Target, a VOC family protein from a Clostridiales bacterium: MLKGLHHIAILASDRAETLAFYEALGFVVTENHVRAERKDEIIFMEQAGVVLELFISAGNPPRVSFPEAYGLRHVAFRVEDASAAREVLIRKGYAPQELRHDTFTGDAMFFVMDPDGLPIEIHE

Starting antibody Fv: VH: EVKLVESGGGLVKPGGSLKLSCAASGFTFSDYWMSWIRQTPEKRLEWVATINDNGYYTYYPDSVKGRFTISKDNARNTLYLQMSSLRSGDTALYYCTRSKSPHHGMDVWGQGTTVTVSS VL: DVLMTQTPLSLPVSLGDQASISCRSSQSSDDDGYVVFVEWYLQKPGQSPKLLIYKIVRRASGVPDRFSGSGSGTDFTLKISRVEAEDLGVYYCFQTGGGINTFGSGTKLEIK

Co-folded model of the target and the binder:
């Protein structure tokens, strides 16, 4: 039935900050569509077969992360070297959480928040 | 050149009501989130209310919910705070602030207007 | 209630010193889904607070690069690499996100 992940849609408040963050993770813009009547913009970014569909709109409610609500909790991306990726993000001015190890596999991992507080997991 | 000017503060008895205003100039008021922040006599800062750019969403801490109402008039570039059932703990200097969106920080503050709740 | 515990309450320095101010959220940070953003404000005597840092690490427009923010989870720090006279005043952290909008109690930066 399903053939794979087609895309992930993410609502974001600020164009420049959002593009910079996902570009720092290695995504590149492939397409964009301004929707003047809706006062938003849709931007597609891609990396390694992953497609992000970003909805840029400034007036929406902030993400609720506590107490936790049902639904998508976080997004995880695979990396070859989590420690090196973490240092790159720090050098670029982001605030990734401490490096830690997956309790089930022992692989290195950490979280970093996107500009609107979406948890992004970087995992070996 | 970007300015926020609060008014409407004064002395009021417990249980009374007061409406604060904040006149905005030098920017596109309808593009900004607005907040009220108060500073107590002890110099503590407390968040009081937030309203989004088009006025559709409002947010309050439990301490003022049901007693205070934030609103904005985008045509008049004015933010309001309607306060009722005032208590002595509401005595403070009330600041009007703006933010580009949530988590972008309050980048412009007014000078504040003083509310004193006293018998 | 979630508290922002700000330390120290008073920080005497000499001009040119490095200064470090800490904020800690009372809310647990061990949860993978927990998100806290922190802003830093300076209030000089007789003035309104002024934004220095937002989203933990980002300097507001016009803020000198001697100011830097860091931290994650529940522990956040503002550093001033070389204190100047115009940096004196009261610093407030502000936690936003995770259902919380709470100021710290303030840190007075003053000359020894």
């Amino acid at each position: 039935m399903l053939k794979g992940l087609h895309h992930i849609a993410i609502l974001a408040s600020d164009r420049a900050e959002t593009l910079a963050f996902y570009e720092a993770l290695g995504f590149v813009v492939t397409e964009n569509h301004v929707r003047a009547e809706r006062k938003d913009e849709i931007i597609f970014m891609e990396q390694a077969g992953v497609v992000l569909e970003l909805f840029i709109s400034a007036g929406n409610p902030p993400r609720v992360s506590f107490p936790e609500a049902y639904g998508l909790r976080h997004v995880a991306f695979r990396v070859e070297d989590a420690s090196a990726a973490r240092e790159v993000l720090i050098r670029k001015g982001y605030a990734p959480q401490e490096l830690r190890h997956d309790t089930f596999t022992g692989d290195a991992m950490f979280f970093v928040m996107d500009p609107d507080g979406l948890p992004i997991e970087i995992h070996e | 050149e970007v300015k926020l000017v609060e008014s409407g503060g004064g002395l009021v008895k417990p249980g009374g009501s007061l409406k604060l205003s904040c006149a905005a100039s030098g920017f596109t008021f309808s593009d900004y989130w607005m907040s009220w922040i108060r500073q107590t006599p002890e110099k503590r800062l407390e968040w009081v209310a937030t309203i989004n750019d088009n006025g559709y969403y409002t947010y309050y801490p439990d301490s003022v919910k049901g007693r205070f109402t934030i609103s904005k008039d985008n045509a008049r570039n004015t933010l309001y705070l309607q306060m009722s059932s005032l208590r002595s703990g509401d005595t403070a200097l009330y600041y009007c602030t703006r933010s580009k969106s949530p988590h972008h920080g309050m980048d412009v503050w007014g000078q504040g207007t003083t509310v004193t709740v006293s018998s | 209630d979630v508290l922002m515990t700000q330390t120290p309450l008073s920080l005497p320095v000499s001009l040119g010193d490095q200064a470090s101010i800490s904020c800690r959220s009372s809310q647990s940070s061990d949860d993978d889904g927990y998100v806290v953003f922190v802003e830093w404000y300076l209030q000089k005597p007789g003035q309104s607070p002024k934004l220095l840092i937002y989203k933990i690490v980002r300097r507001a427009s016009g803020v000198p690069d001697r100011f830097s923010g860091s931290g994650s989870g529940t522990d956040f720090t503002l550093k001033i690499s070389r204190v100047e006279a115009e940096d004196l005043g009261v610093y407030y952290c502000f936690q936003t996100g995770g259902g919380i909008n709470t100021f710290g109690s303030g840190t007075k930066l003053e000359i020894k």

The site is mostly loops, including target residues A58 to F66, E68, R73, H74, P115 and D116, with E17 contributed by a helix and R100, F111 and M113 by strands. Binder residues are marked VH or VL, and all others belong to the target. Numbering is sequential along each chain. All structures and effects on binding are computed, not measured. Each mutant is compared with its parent, the best design so far.

In VH Y57M + VL D30H, the CDR-H2 tyrosine that packs on P61 is replaced together with a CDR-L1 aspartate that has no stable contact. The mutant is predicted to bind more weakly and is not adopted. Its pose is too uncertain to read contacts from, so the cause is unresolved.

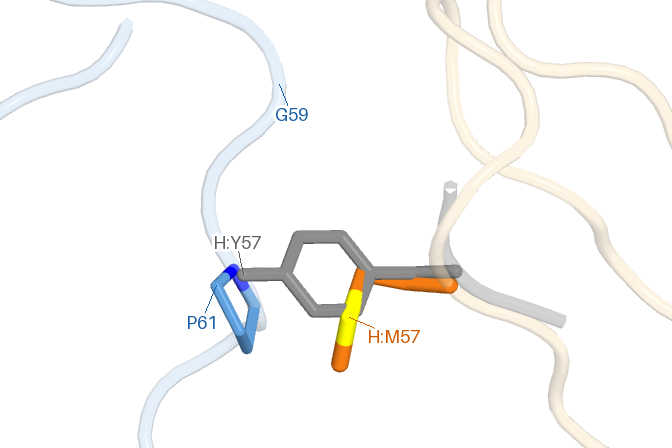
VH Y57M near G59 and P61, with the old side chain gray, the new one orange and target residues blue. Here and below, any dashes link polar atoms that lie close in one sampled model; the text counts only contacts that most of the models share.

VL Y34R replaces a CDR-L1 tyrosine resting against F66. The mutation is predicted to be advantageous, and the mutant becomes the parent. The arginine keeps the F66 contact, adds packing on S65 and E68, and hydrogen-bonds to the S65 backbone. VL D31 also pairs with R100, and VL I100 reaches F66. A long, positive side chain probably suits this mix of exposed backbone and acidic surface.

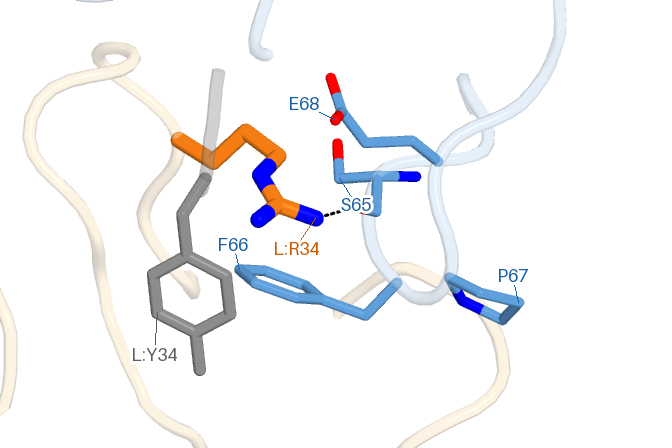
VL Y34R beside S65, F66, P67 and E68.

VH N52M + VH Y57D alters two CDR-H2 residues, the asparagine hydrogen-bonded to the G59 backbone and the tyrosine on P61. Predicted binding is much weaker, and the parent stays. Methionine lies along G59 to P61 but cannot supply that hydrogen bond, while aspartate hardly reaches P61. VH W33 also loses its hold on A58 to N60, suggesting a wider disturbance of this loop's contacts.

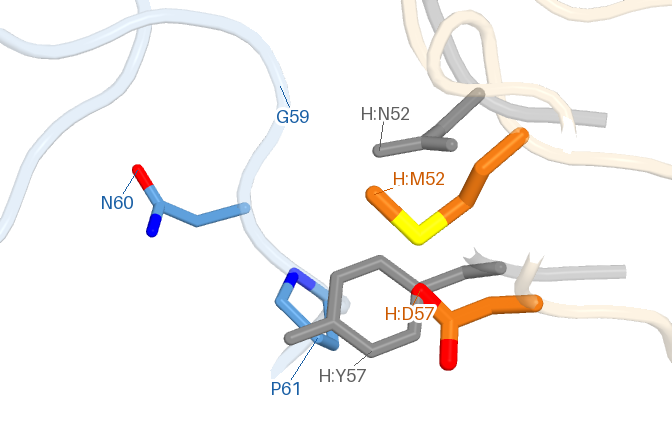
VH N52M and VH Y57D beside G59, N60 and P61.

VH N52D changes the partner of the G59 backbone on its own. It is expected to hurt and is dropped. The aspartate only grazes G59, and VH W33 loses its A58 hydrogen bond and N60 packing. Aspartate matches asparagine in size but has no side-chain hydrogen-bond donor, which likely matters here.

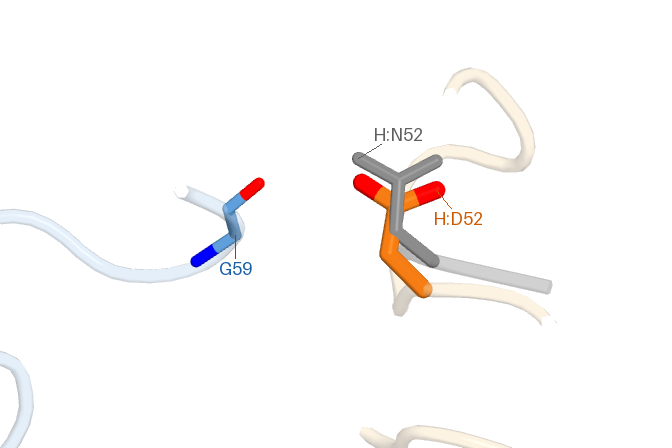
VH N52D next to G59.

VH W33D + VL V36L exchanges the CDR-H1 tryptophan, which bonds to the A58 backbone and packs on G59 and N60, and a CDR-L1 valine touching F66. The pair is predicted to be tolerated, with no gain to carry forward. The aspartate makes no lasting contact, whereas leucine stays on F66. New packing of VH Y59 on P61 and P62 may compensate for the missing tryptophan.

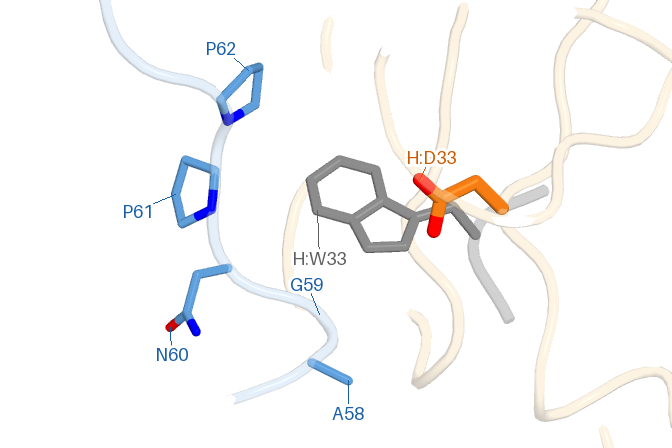
VH W33D alongside A58 to P62.

In VH D53N + VH H104N, the CDR-H2 aspartate sits at the fringe of A58 and G59, and the CDR-H3 histidine packs against and hydrogen-bonds to E17. This mutant is predicted to bind more tightly and takes over as parent. VH N104 preserves the E17 bond, and VH N53 remains peripheral. Elsewhere, VL V57 and VL R58 engage Y94, and VL F37 trades D116 for P115. The local contacts do not explain the gain, and neither mutation can be credited alone.

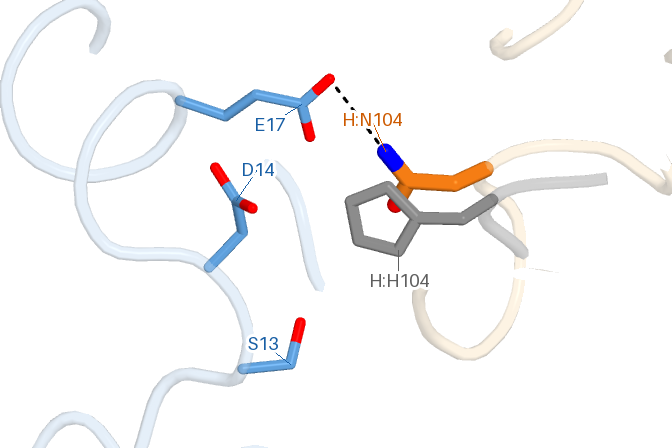
VH H104N with S13, D14 and E17.

VH W33Y substitutes the tryptophan that now spans A58, G59, N60 and P62. The predicted effect is neutral, so the parent is retained. Tyrosine packs on G59 and bonds to the backbone of N60 instead of A58. Since the aspartate mutant also holds level, this position appears permissive.

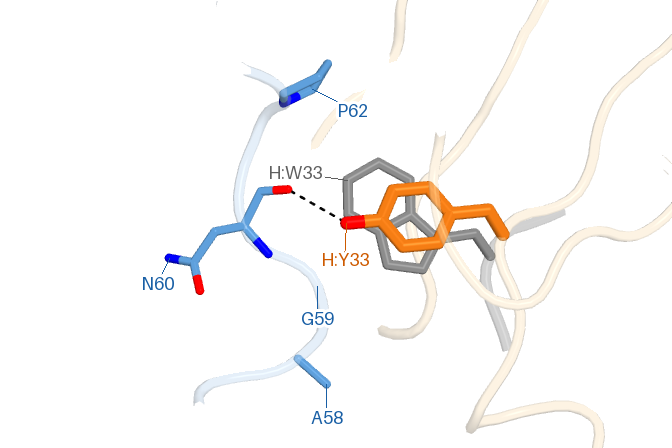
VH W33Y beside A58, G59, N60 and P62.

VL R34T + VL I100K changes both the arginine, which contacts S65 and F66 and in this parent forms a salt bridge with E68, and the CDR-L3 isoleucine on F66. The combination is predicted to be damaging and is discarded. Threonine scarcely reaches S65 or E68, and lysine only brushes F66. Losing the charge pair, the hydrophobic cover on F66, or both could account for this.

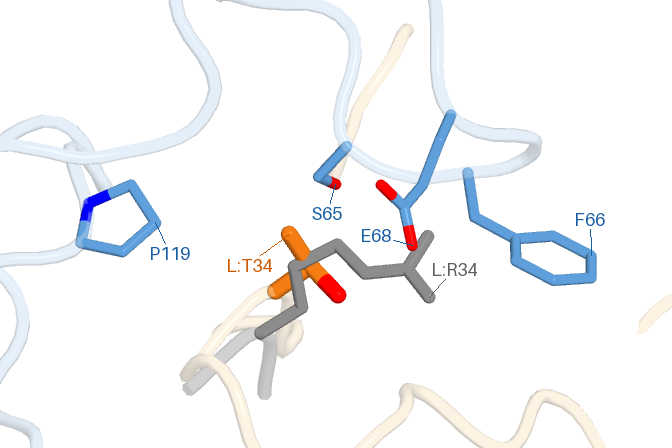
VL R34T with S65, F66, E68 and P119.

VH S101Q + VL G98N enlarges a CDR-H3 serine at the edge of S13 and a CDR-L3 glycine whose backbone bonds to those of S65 and F66. Predicted binding is essentially unchanged, and neither mutation is kept. Glutamine packs on S13 and asparagine on F66, but the glycine's bonds disappear, as do hydrogen bonds to A58, E17 and Y94. Gains and losses may cancel.

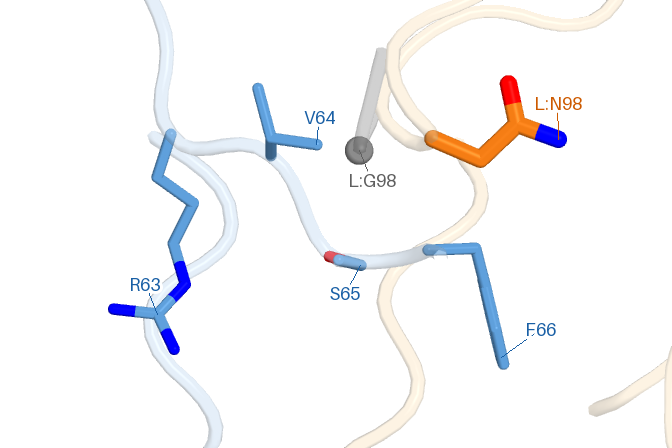
VL G98N against R63 to F66.

VH N53D + VL R34Y restores the starting residues at the peripheral site near A58 and G59 and at the arginine paired with E68. The predicted effect is strongly negative, leaving the parent in place. The aspartate still makes little contact, and tyrosine touches only F66, giving up the S65 bond and E68 salt bridge. This fits the earlier advantage of arginine, although the aspartate may contribute.

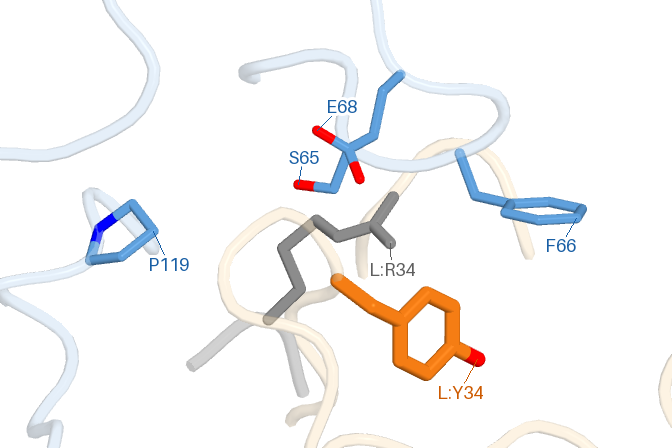
VL R34Y with S65, F66, E68 and P119.

VH Y57L + VL I100W swaps the residues that pack on P61 and F66, respectively. The mutant is predicted to bind more weakly and is set aside. Leucine still meets P61, but tryptophan finds no stable partner. The indole may be too bulky for the isoleucine's place, or leucine may cover proline less well than a flat ring does.

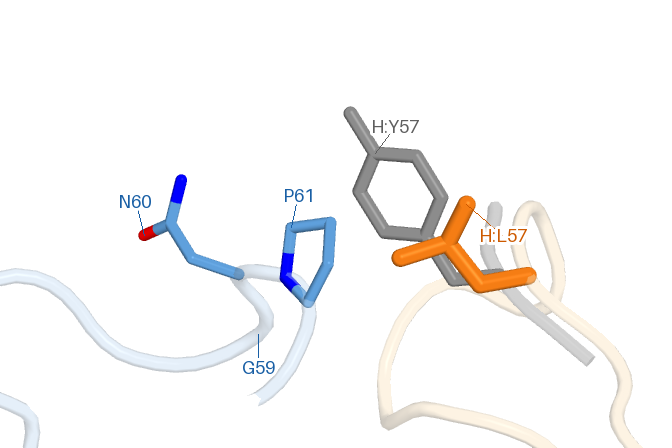
VH Y57L near G59, N60 and P61.

VL D32G removes a CDR-L1 aspartate that forms a salt bridge with R73 but also lies close to the like-charged E68. The mutation is expected to help and is carried forward. The glycine backbone hydrogen-bonds to H74, and the backbones of VL D31 and VL V35 bond to R73 and S65. VL V35 also packs on R63, while VL R34 leaves S65 and F66. Less repulsion and more flexibility probably let the loop settle closer through its main chain.

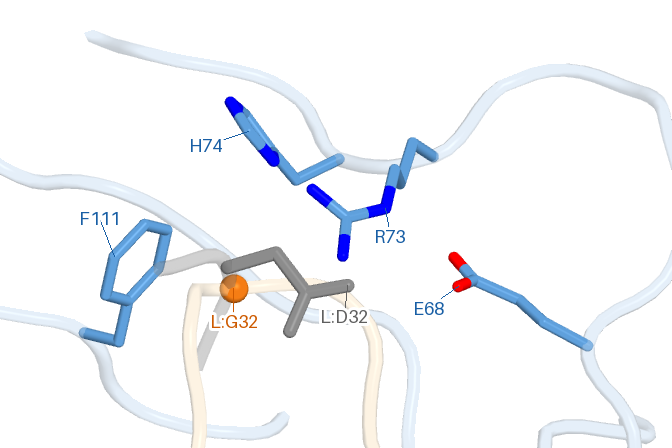
VL D32G among E68, R73, H74 and F111.

VL G33W + VL I56F adds aromatic rings at a CDR-L1 glycine loosely facing S65, E68, R73 and P119 and at a CDR-L2 isoleucine on A95. The predicted effect is negative, and the parent stands. Phenylalanine stays on A95, and tryptophan packs broadly on E68, R73, H74, F111 and P119. However, VL D31 loses both its salt bridge and its backbone bond to R73, so the added bulk may displace more valuable polar contacts.

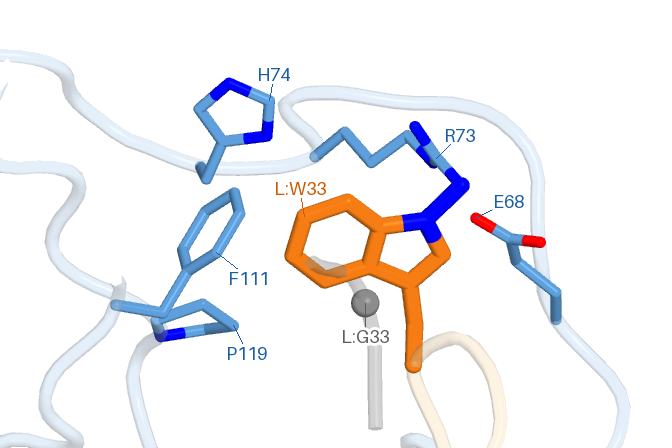
VL G33W among E68, R73, H74, F111 and P119.

VH S101R + VH H103Y replaces two CDR-H3 residues that make only glancing contact, with S13 and P62 respectively. The pair is predicted to be advantageous and defines the new parent. Arginine forms a salt bridge with D14, bonds to the S13 backbone and packs on S13 and A58, while tyrosine packs on D116. Both seem to reach underused surface, and the arginine complements its charge, but their contributions are not separated.

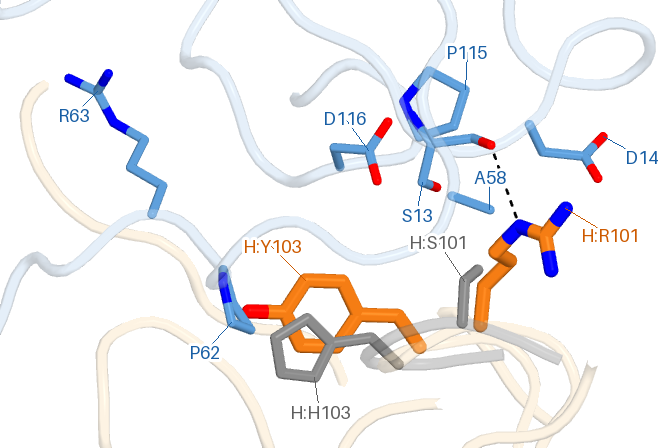
VH S101R and VH H103Y with S13, D14, A58, P62 and D116.

VL G33L puts an aliphatic side chain on the glycine that lightly borders S65, E68, R73 and P119. It is predicted to be tolerated without benefit and is not retained. Leucine packs on the hydrophobic F111, M113 and P119, and the VL G32 backbone switches from H74 to Q97. VL V35 loses R63 and S65, and VL D31 nears E68, which plausibly offsets the new packing.

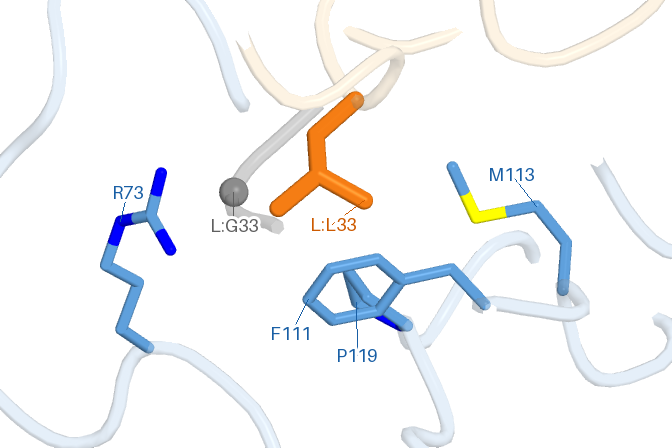
VL G33L by R73, F111, M113 and P119, with the old binder superposed on the new pose.

VL G33W + VL F37L changes the same loosely contacting glycine and the CDR-L1 phenylalanine lying on M113 and G117. Together they are expected to hurt, and the parent is kept. Tryptophan hydrogen-bonds to E68 and packs on E68, R73 and P119, but leucine has no persistent contact. Backbone bonds from VL G32 to H74 and VL G98 to S65 are lost. Both tryptophan mutants at this position shed backbone bonds, hinting at crowding, though each carries a second mutation.

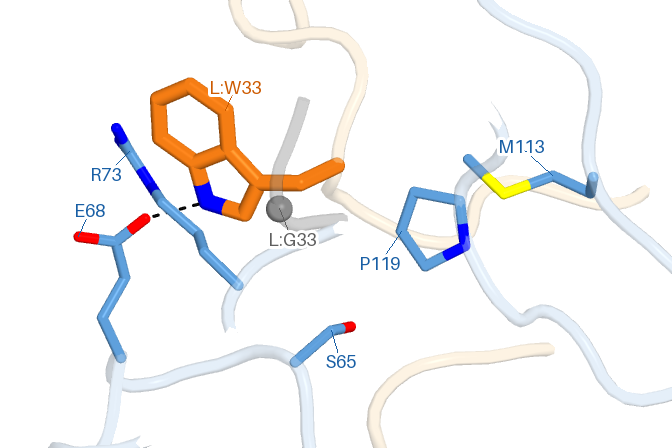
VL G33W with S65, E68, R73, M113 and P119.

VH R101G + VL G98A removes the arginine engaging S13, D14 and A58 and adds a methyl group to the glycine bonded to S65 and F66. This mutant is predicted to bind more weakly and is not taken further. VH G101 makes no stable contact, VL A98 only skims S65 and F66, and VH W33 and VH Y59 lose P62. The missing D14 salt bridge is a plausible cause, alongside the lost backbone bonds.

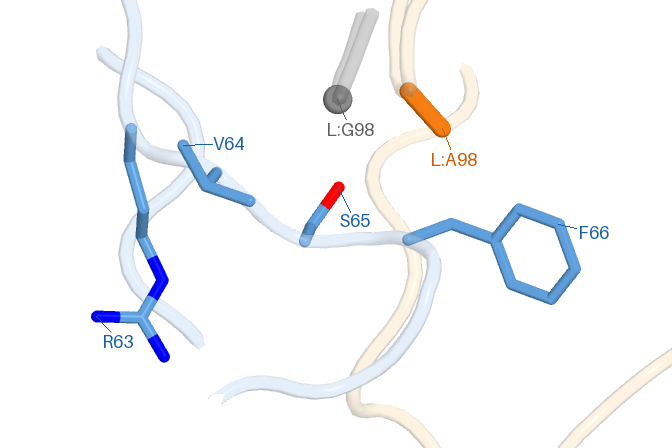
VL G98A against R63 to F66.

The best design overall combines VH D53N + S101R + H103Y + H104N with VL D32G + Y34R. It has a confidently modelled interface and is predicted to bind much more tightly than the starting Fv.

Final sequence: VH: EVKLVESGGGLVKPGGSLKLSCAASGFTFSDYWMSWIRQTPEKRLEWVATINNNGYYTYYPDSVKGRFTISKDNARNTLYLQMSSLRSGDTALYYCTRSKRPYNGMDVWGQGTTVTVSS VL: DVLMTQTPLSLPVSLGDQASISCRSSQSSDDGGRVVFVEWYLQKPGQSPKLLIYKIVRRASGVPDRFSGSGSGTDFTLKISRVEAEDLGVYYCFQTGGGINTFGSGTKLEIK

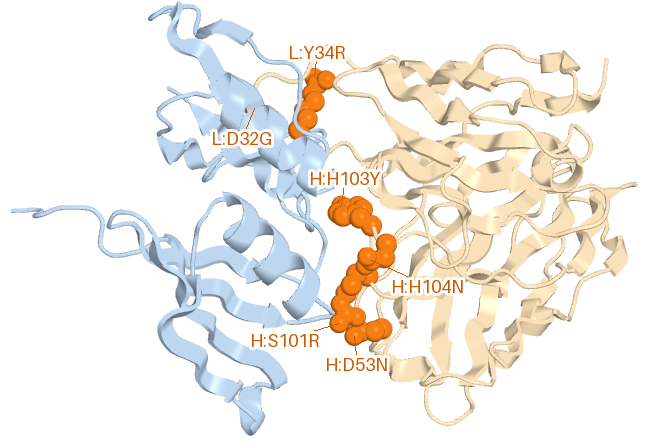
The final complex, with the target pale blue, the binder pale orange and side chains that differ from the start as orange spheres.

Against this target, the predictions favor hydrogen bonds to exposed loop backbone, supported by matched charges. Target G59 is best served by the amide of VH N52. The acidic D14 and E17 suit positive or hydrogen-bonding partners, namely VH R101, VH N104 and VL K55, while R73 pairs with VL D31. Glycine at VL 32 permits a backbone bond to H74, and VL V35 and VL G98 bond to the S65–F66 stretch. Arginine is preferred at VL 34, although it has no stable contact in the final model.

Packing comes from aromatic residues, with VH Y57 on P61, VH Y103 on D116 and VL F37 on M113 and G117, and from the compact VL I100 on F66. Evidence for these comes from paired mutations and is less certain. VH 33 accepts varied side chains. The predictions argue against aspartate at VH 52 or at VL 32 near E68, and probably against tryptophan at VL 33, where extra packing comes at the expense of the loop's polar contacts.